The target was the quinol monooxygenase YgiN from Hyphomicrobiales.

Target sequence: MSYIVVARWVAKKEHQGDIERILQEFVPQCLTEPGCRSFVAHQSVERPQEFLLYEHYGEEKDFTDHQATSHFKELVLQRAVPLLESRERVPYRILA

Starting binder: GMSPLVKQAIKLVKQILAQVEKVGPNRAFSDPKIQKLQRQHRKVVKQMTDDEKYELAAYLSDVLKNGSPDYTEIVYSLLAALGVKIFKEAINR

Predicted starting complex, target first:
């Protein structure tokens, strides 16, 4: 069953540009994963420190594999996390 | 001995990790109890000297190396709250 992940990142004020660059590097690498069907990063128009990640995996295991990739460790854990004020992640299933 | 602030922060970390065990790593970042505990942890960390922050970082680094992989993301967040220099040193140990 398809597995949707919606992530919300809030960058520290002085680091929103850094998060933009990280996501620009990260998204293409996510799209090389066999289990990642779609990955789109959005920046809020009204609050540019806020980003929405819409992630579509073939199944839940594909999201687990995504978290085990070298690009997740390098770009998310090591580079993005220290520059974020907060983040959340919530799974969804497709209804329509 | 360990400072009271470091002991307090470690108690909060243990509560956070216990809640991660209950809700799973995917739901940890949206879990209201974990969010509340992280806010409390940040308040304790704000009161710390640099020496106390390094002591807490050593504890968190040990959790990262020796604990469940389900803790990895939350421990990275807790380390990042200690500041960029301490964070980089902890993840490279």
């Amino acid at each position: 069953m398809s597995y949707i992940v919606v992530a919300r990142w809030v960058a520290k004020k002085e680091h929103q540009g850094d998060i933009e660059r990280i996501l620009q590097e990260f998204v293409p690498q996510c799209l090389t994963e066999p289990g990642c069907r779609s990955f789109v990063a959005h920046q809020s128009v009204e609050r540019p420190q806020e980003f929405l990640l819409y992630e579509h995996y073939g199944e839940e295991k594909d999201f687990t594999d995504h978290q085990a990739t070298s690009h997740f460790k390098e770009l998310v854990l090591q580079r993005a996390v220290p520059l974020l004020e907060s983040r959340e992640r919530v799974p969804y299933r497709i209804l329509a | 001995g360990m400072s009271p602030l470091v002991k307090q922060a470690i108690k909060l970390v243990k509560q956070i990790l216990a809640q991660v065990e209950k809700v799973g790593p995917n739901r940890a970042f949206s879990d209201p109890k974990i969010q509340k505990l992280q806010r409390q942890h940040r308040k304790v960390v704000k009161q710390m000297t640099d020496d106390e922050k390094y002591e807490l970082a050593a504890y968190l680094s040990d959790v990262l190396k020796n604990g469940s992989p389900d803790y990895t993301e939350i421990v990275y967040s807790l380390l990042a709250a200690l500041g960029v220099k301490i964070f980089k040193e902890a993840i490279n140990r």

However plausible they seem, all structures and binding effects described here were computed, not measured.

## Step 1: Glu73Ser

Glu73, in the binder's fifth helix, formed salt bridges with target Arg87 and Arg89, hydrogen-bonded to Gln67 and lay against Phe72 and Leu77. Its replacement with serine ranked far worse than the starting design. No reliable complex emerged, probably because short, neutral serine could neither span the gap nor balance the arginines' charge.

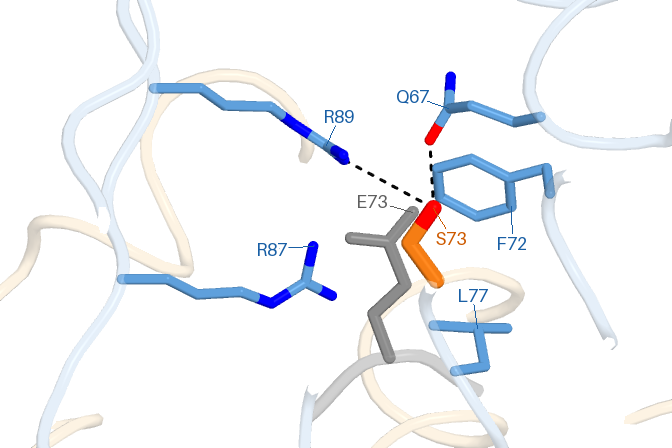
Glu73Ser near target Gln67, Arg87 and Arg89, with the old side chain gray, the new one orange and target residues blue. In every panel, a dashed line is a polar contact in that particular model; some don't hold up in repeat predictions, and the text doesn't count them.

## Step 2: Thr72Leu and Tyr76Gln

In the same helix, Thr72 grazed target Leu77, while Tyr76 rested against it. The pair of replacements was predicted to be very harmful. The binder's placement became uncertain; losing an aromatic cover for the leucine is a plausible cause, though neither change was tested alone.

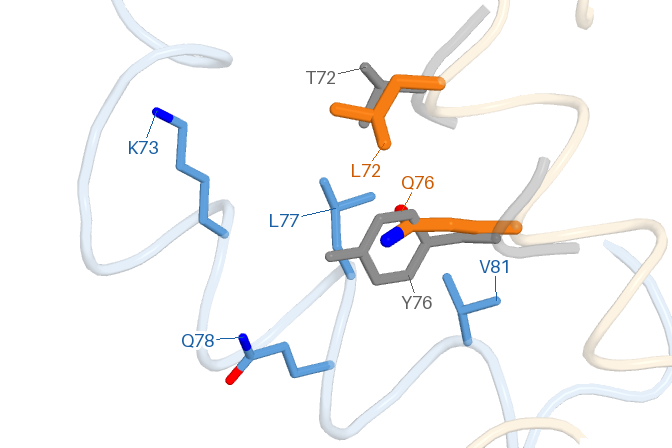
Thr72Leu and Tyr76Gln beside target Leu77 and Gln78.

## Step 3: Asn26Asp

Asn26, in the binder's second helix, hydrogen-bonded to target Tyr3 and touched Phe63. With aspartate there, predicted binding was greatly improved, and this design became the running best.

Asp26 hydrogen-bonded to target Gln67 but sat near the like-charged Glu60. Meanwhile, binder Arg27 gained a salt bridge to Glu60 and contact with Pro91, and binder Phe29 made a backbone hydrogen bond with target Arg89. The benefit may have come from these neighbors settling into place.

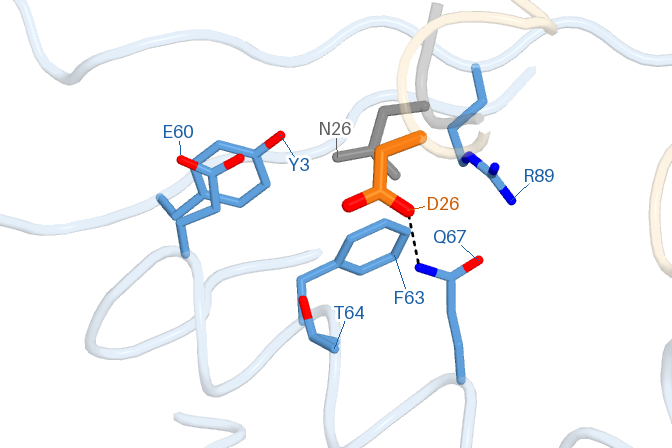
Asn26Asp among target Tyr3, Glu60, Phe63 and Gln67.

## Step 4: Arg42Asn, Glu73Leu, Ala80Val and Phe87Gln

On the binder, Arg42 brushed target Glu85 and Ser86, and Glu73 paired with the arginines. Ala80 touched target Val81 and Pro82 and made a backbone hydrogen bond to Lys12, while Phe87, in the sixth helix, covered Gln78 and Pro82.

This variant scored far below the running best. It docked differently, around target Gln24, Val27 and Pro28, suggesting that the original site had lost too much of its charge pairing and packing.

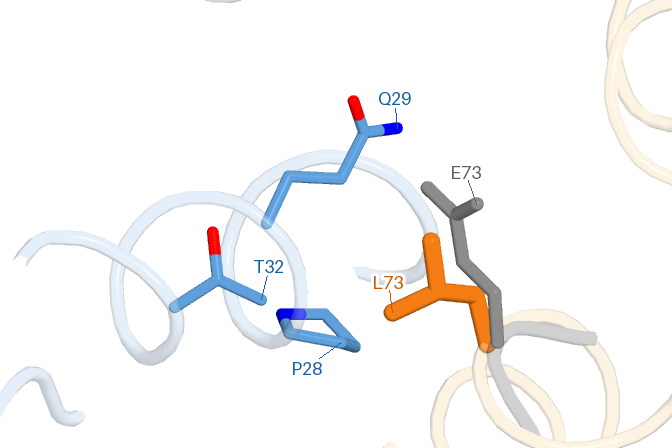
Glu73Leu near target Pro28, Gln29 and Thr32, with the old binder laid onto the new pose.

## Step 5: Ala80Ser

Binder Ala80, in the fifth helix, sat against target Val81 and Pro82. Serine left predicted binding essentially unchanged and was not kept. It added hydrogen bonds to the backbone of target Val81, Pro82 and Leu84, while binder Arg27 lost contact with Pro91. New hydrogen bonds may bring little when they merely replace bonds to water.

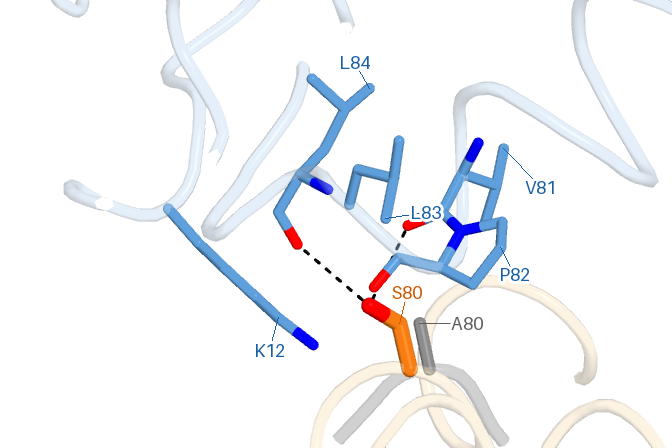
Ala80Ser beside target Lys12, Val81, Pro82 and Leu84.

## Step 6: Phe87Met

The ring of binder Phe87 lay on target Gln78 and Pro82. Methionine was expected to reduce affinity sharply. No dependable pose was found, perhaps because a flexible chain, although hydrophobic, is a poor substitute for a flat ring against proline.

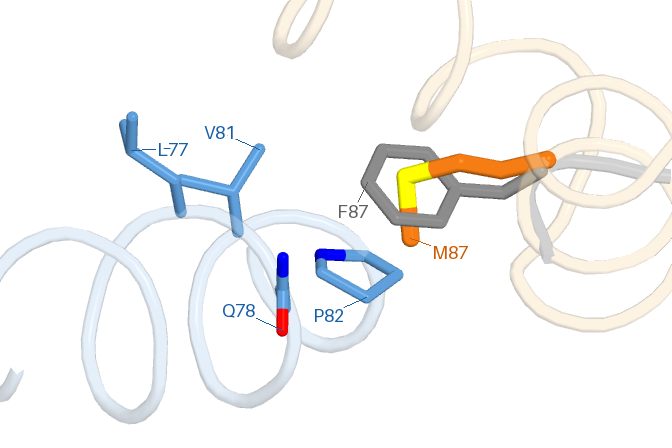
Phe87Met near target Gln78 and Pro82, with the variant laid onto the earlier pose.

## Step 7: Asp26Asn and Gln35Leu

Binder Asp26 bonded to target Gln67, and Gln35, in the third helix, skimmed Arg87 and Glu88. The variant ranked level with the running best and was set aside.

Asn26 hydrogen-bonded to target Glu60 and Gln67 and touched Phe63, and Leu35 met Glu88, but binder Arg27 lost its salt bridge. Gains and losses may have cancelled, and a negative charge at binder position 26 seemed dispensable.

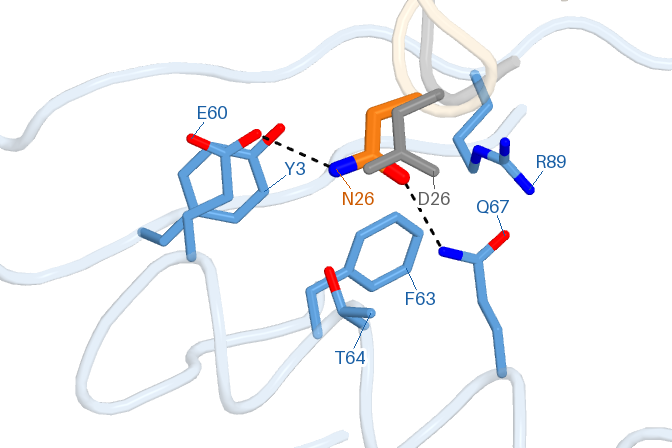
Asp26Asn among target Glu60, Phe63 and Gln67.

## Step 8: Glu73Gln, Tyr76Arg, Phe87Met and Ile91Asn

Binder Glu73 engaged the target arginines, Tyr76 covered Leu77, Phe87 covered Gln78 and Pro82, and Ile91 touched Gln78. Predicted binding was greatly reduced, with no convincing pose. Phe87Met had already done as much alone, so little could be learned about the other replacements.

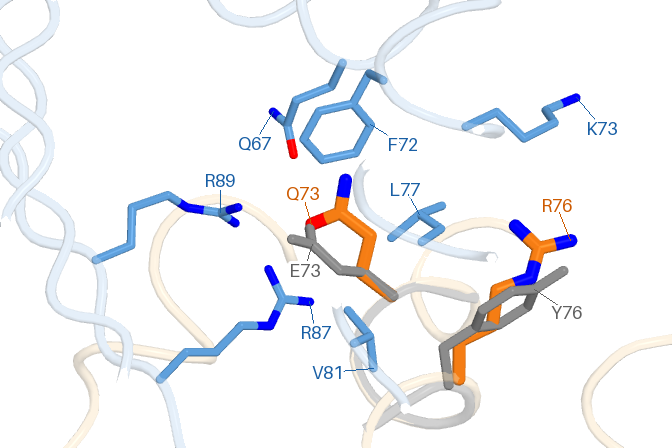
Glu73Gln and Tyr76Arg near target Leu77, Arg87 and Arg89, with the variant laid onto the earlier pose.

## Step 9: Ser77Asp and Ala80Ser

Binder Ser77, one helical turn from Glu73, hydrogen-bonded to target Arg87, while Ala80 touched Val81 and Pro82. Together the replacements were predicted to be helpful, and both entered the running best.

Asp77 formed a salt bridge with target Arg87, and Ser80 bonded to the backbone of Val81 and Leu84. Since Ala80Ser alone had been neutral, the added charge pairing was the likelier source of the gain.

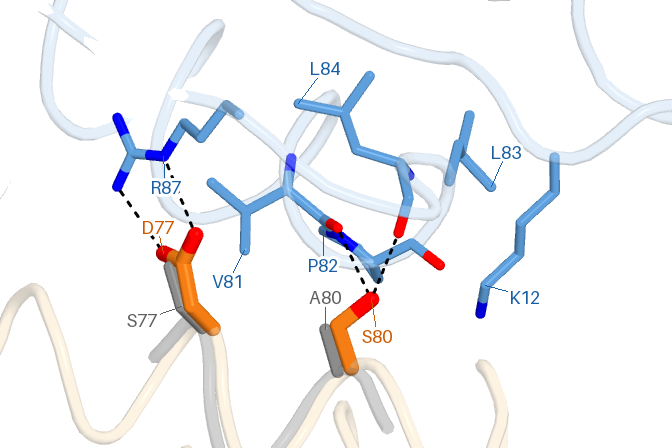
Ser77Asp and Ala80Ser with target Val81, Leu84 and Arg87.

## Step 10: Asp26Asn, Phe29Met, Tyr54Arg and Lys88Tyr

Binder Asp26 lay near target Glu60, and Phe29 rested on the strand bearing Arg87 and Arg89. Binder Tyr54 and Lys88 had no lasting target contacts. The combination scored above the running best and succeeded it.

Asn26 hydrogen-bonded to target Glu60 and Thr64 and touched Phe63, Met29 lay along Arg87, Glu88 and Arg89, and Tyr88 reached Pro82. Arg54 stayed out of contact. Relieved repulsion and broader packing may both have helped, but no single replacement could be credited.

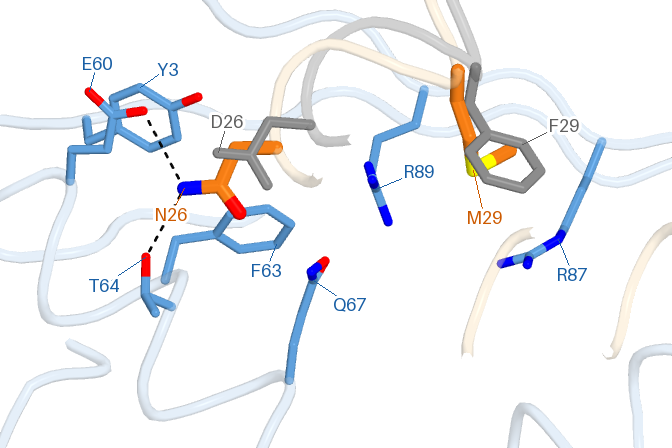
Asp26Asn and Phe29Met near target Glu60, Thr64, Arg87 and Arg89.

## Step 11: Phe87Met

Binder Phe87 still spanned target Gln78 and Pro82, now with Tyr88 alongside. Methionine ranked worse. It retained contact with Pro82 but not Gln78, and binder Glu73 lost touch with Phe72. The penalty was milder than in step 6, possibly because the rest of the interface offered more support.

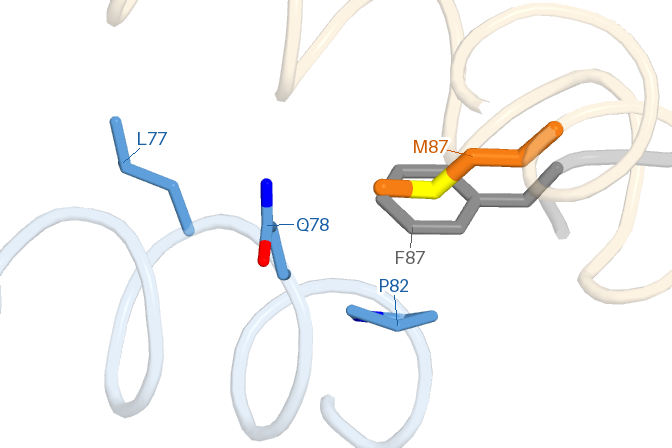
Phe87Met beside target Leu77, Gln78 and Pro82.

## Step 12: Phe87Met and Ile91Leu

Both original residues, a turn apart in the binder's sixth helix, touched target Gln78. Replacing them was expected to reduce affinity. Met87 held only Pro82 and Leu91 found no stable partner, so leucine apparently could not compensate for the missing ring.

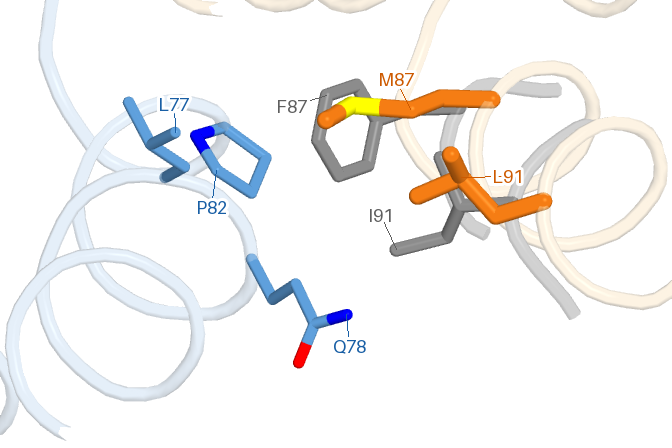
Phe87Met and Ile91Leu near target Gln78 and Pro82.

## Step 13: Asn26Trp

Binder Asn26 hydrogen-bonded to target Glu60 and Thr64 and lay against Phe63. Tryptophan scored far below it. The large ring rested on target Thr64 and Gln67 without those bonds, while binder Arg27 and Met29 lost some packing. This largely polar spot seemed to suit a compact hydrogen-bonding side chain.

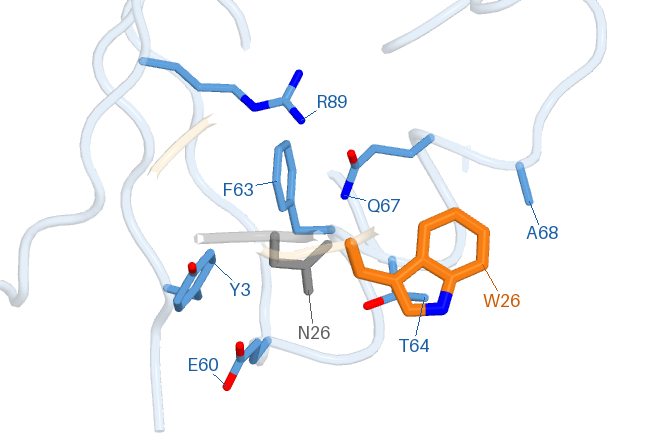
Asn26Trp among target Glu60, Phe63, Thr64 and Gln67.

## Step 14: Glu73Asp and Tyr76Trp

Besides pairing with the arginines, binder Glu73 lay against target Phe72 and Leu77; Tyr76 touched Leu77 and Gln78. These conservative replacements were predicted to be very harmful.

Asp73 kept the salt bridges but lost the packing, while Trp76 kept the tyrosine's partners. Glutamate's extra length may matter as well as its charge, although the bulkier tryptophan could also have been responsible.

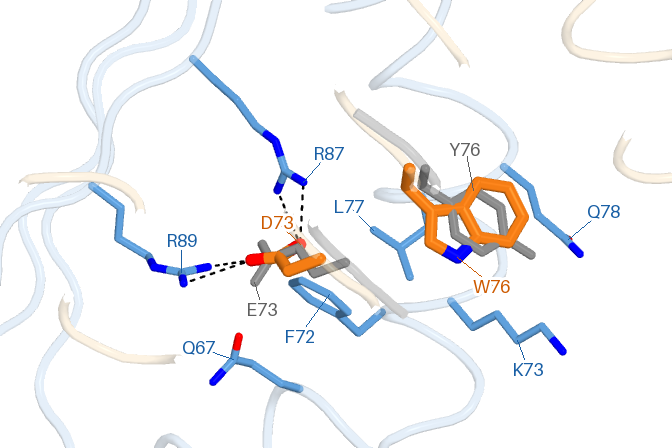
Glu73Asp and Tyr76Trp with target Phe72, Leu77, Arg87 and Arg89.

## Step 15: Glu73Ile and Tyr76His

Binder Glu73 and Tyr76 shared contact with target Leu77, the glutamate also holding the arginines. The variant ranked far worse and could not be placed reliably. Isoleucine cannot form salt bridges, and histidine offers a smaller, more polar ring; either could have contributed.

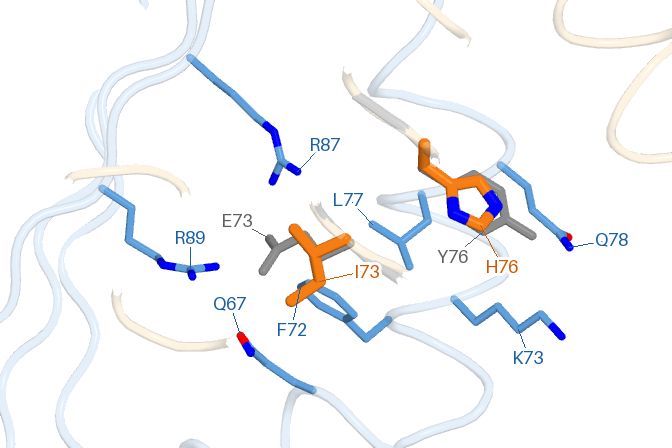
Glu73Ile and Tyr76His near target Leu77, Arg87 and Arg89, with the variant laid onto the earlier pose.

## Step 16: Asn26Arg, Arg27Ile, Met29Ile and Glu73Ile

Binder Asn26 and Arg27 engaged target Glu60, while Met29 and Glu73 contacted Arg87 and Arg89. Predicted binding was strongly reduced.

Arg26 took over the salt bridge to Glu60, Ile27 only grazed Tyr3, and Ile29 still touched the arginines. Ile73 lay against target Gln67, Phe72 and Leu77 without any charge pairing, hinting that packing alone was not enough there.

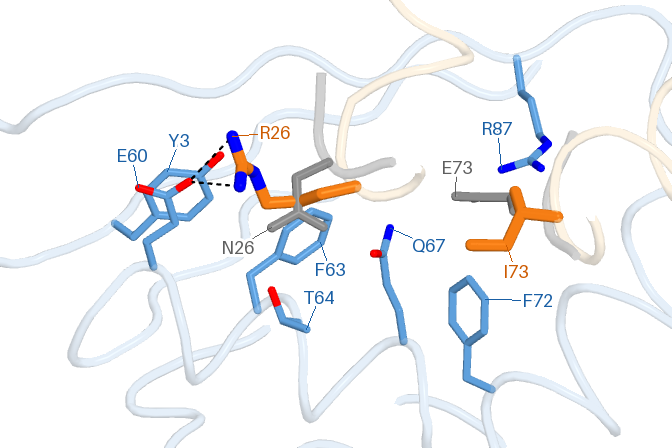
Asn26Arg and Glu73Ile with target Glu60, Phe63, Phe72 and Arg87.

## Step 17: Glu73Lys and Tyr88Met

Binder Glu73 bridged the target arginines, and Tyr88 leaned on Pro82. The new pair scored far below the running best, with no credible complex. Lysine would probably repel the arginines, and the effect of losing the tyrosine could not be separated from this.

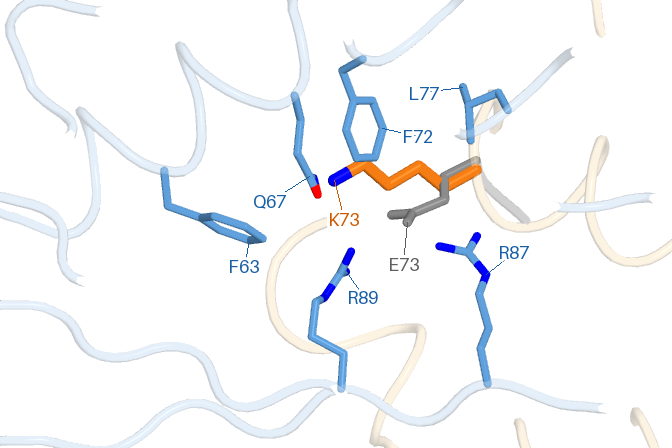
Glu73Lys near target Arg87 and Arg89, with the variant laid onto the earlier pose.

## Step 18: Tyr76Arg and Phe87Ala

Between them, the rings of binder Tyr76 and Phe87 covered target Leu77, Gln78 and Pro82. Replacing both was expected to reduce affinity severely. The binder had no well-defined position, probably because too little remained to cover this helical patch.

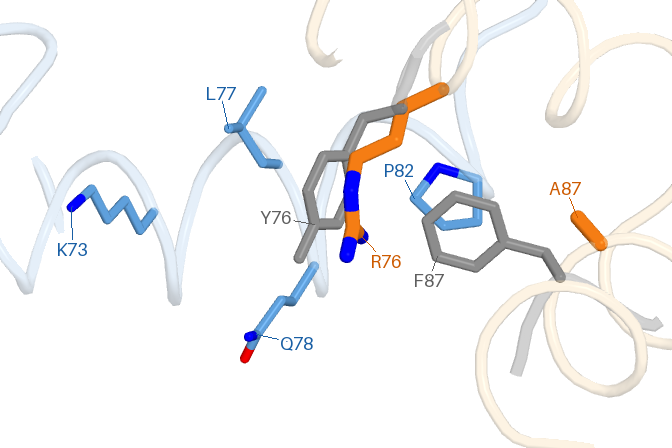
Tyr76Arg and Phe87Ala near target Leu77, Gln78 and Pro82.

## The final design

The best design came from step 10 and ranked far better than the start, with a confidently predicted interface. It carried Phe29Met, Tyr54Arg, Ser77Asp, Ala80Ser and Lys88Tyr, with position 26 back to asparagine.

Final binder: GMSPLVKQAIKLVKQILAQVEKVGPNRAMSDPKIQKLQRQHRKVVKQMTDDEKRELAAYLSDVLKNGSPDYTEIVYDLLSALGVKIFYEAINR

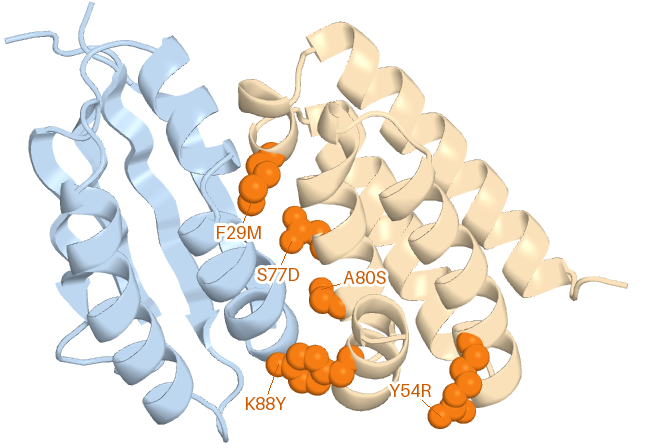
The final complex, with the target pale blue, the binder pale orange and side chains that differ from the start as orange spheres.

## What the target wants

The predictions favored acidic side chains facing target Arg87 and Arg89: glutamate at binder position 73, long enough to also lie against Phe72 and Leu77, supported by aspartate at 77. Every variant lacking Glu73 ranked far worse, though only serine was tested alone.

Over target Leu77, Gln78 and Pro82, they favored aromatic packing, most clearly from binder Phe87. Tyr76, Tyr88 and Ile91 joined it, but were never changed singly. Near target Glu60, they favored a small polar residue at binder position 26, with Arg27 supplying a salt bridge. Binder position 29 accommodated methionine or phenylalanine along the target strand, and position 80 alanine or serine.

The predictions argued against neutralizing, reversing or shortening binder Glu73, giving up the ring at 87, or crowding position 26 with tryptophan.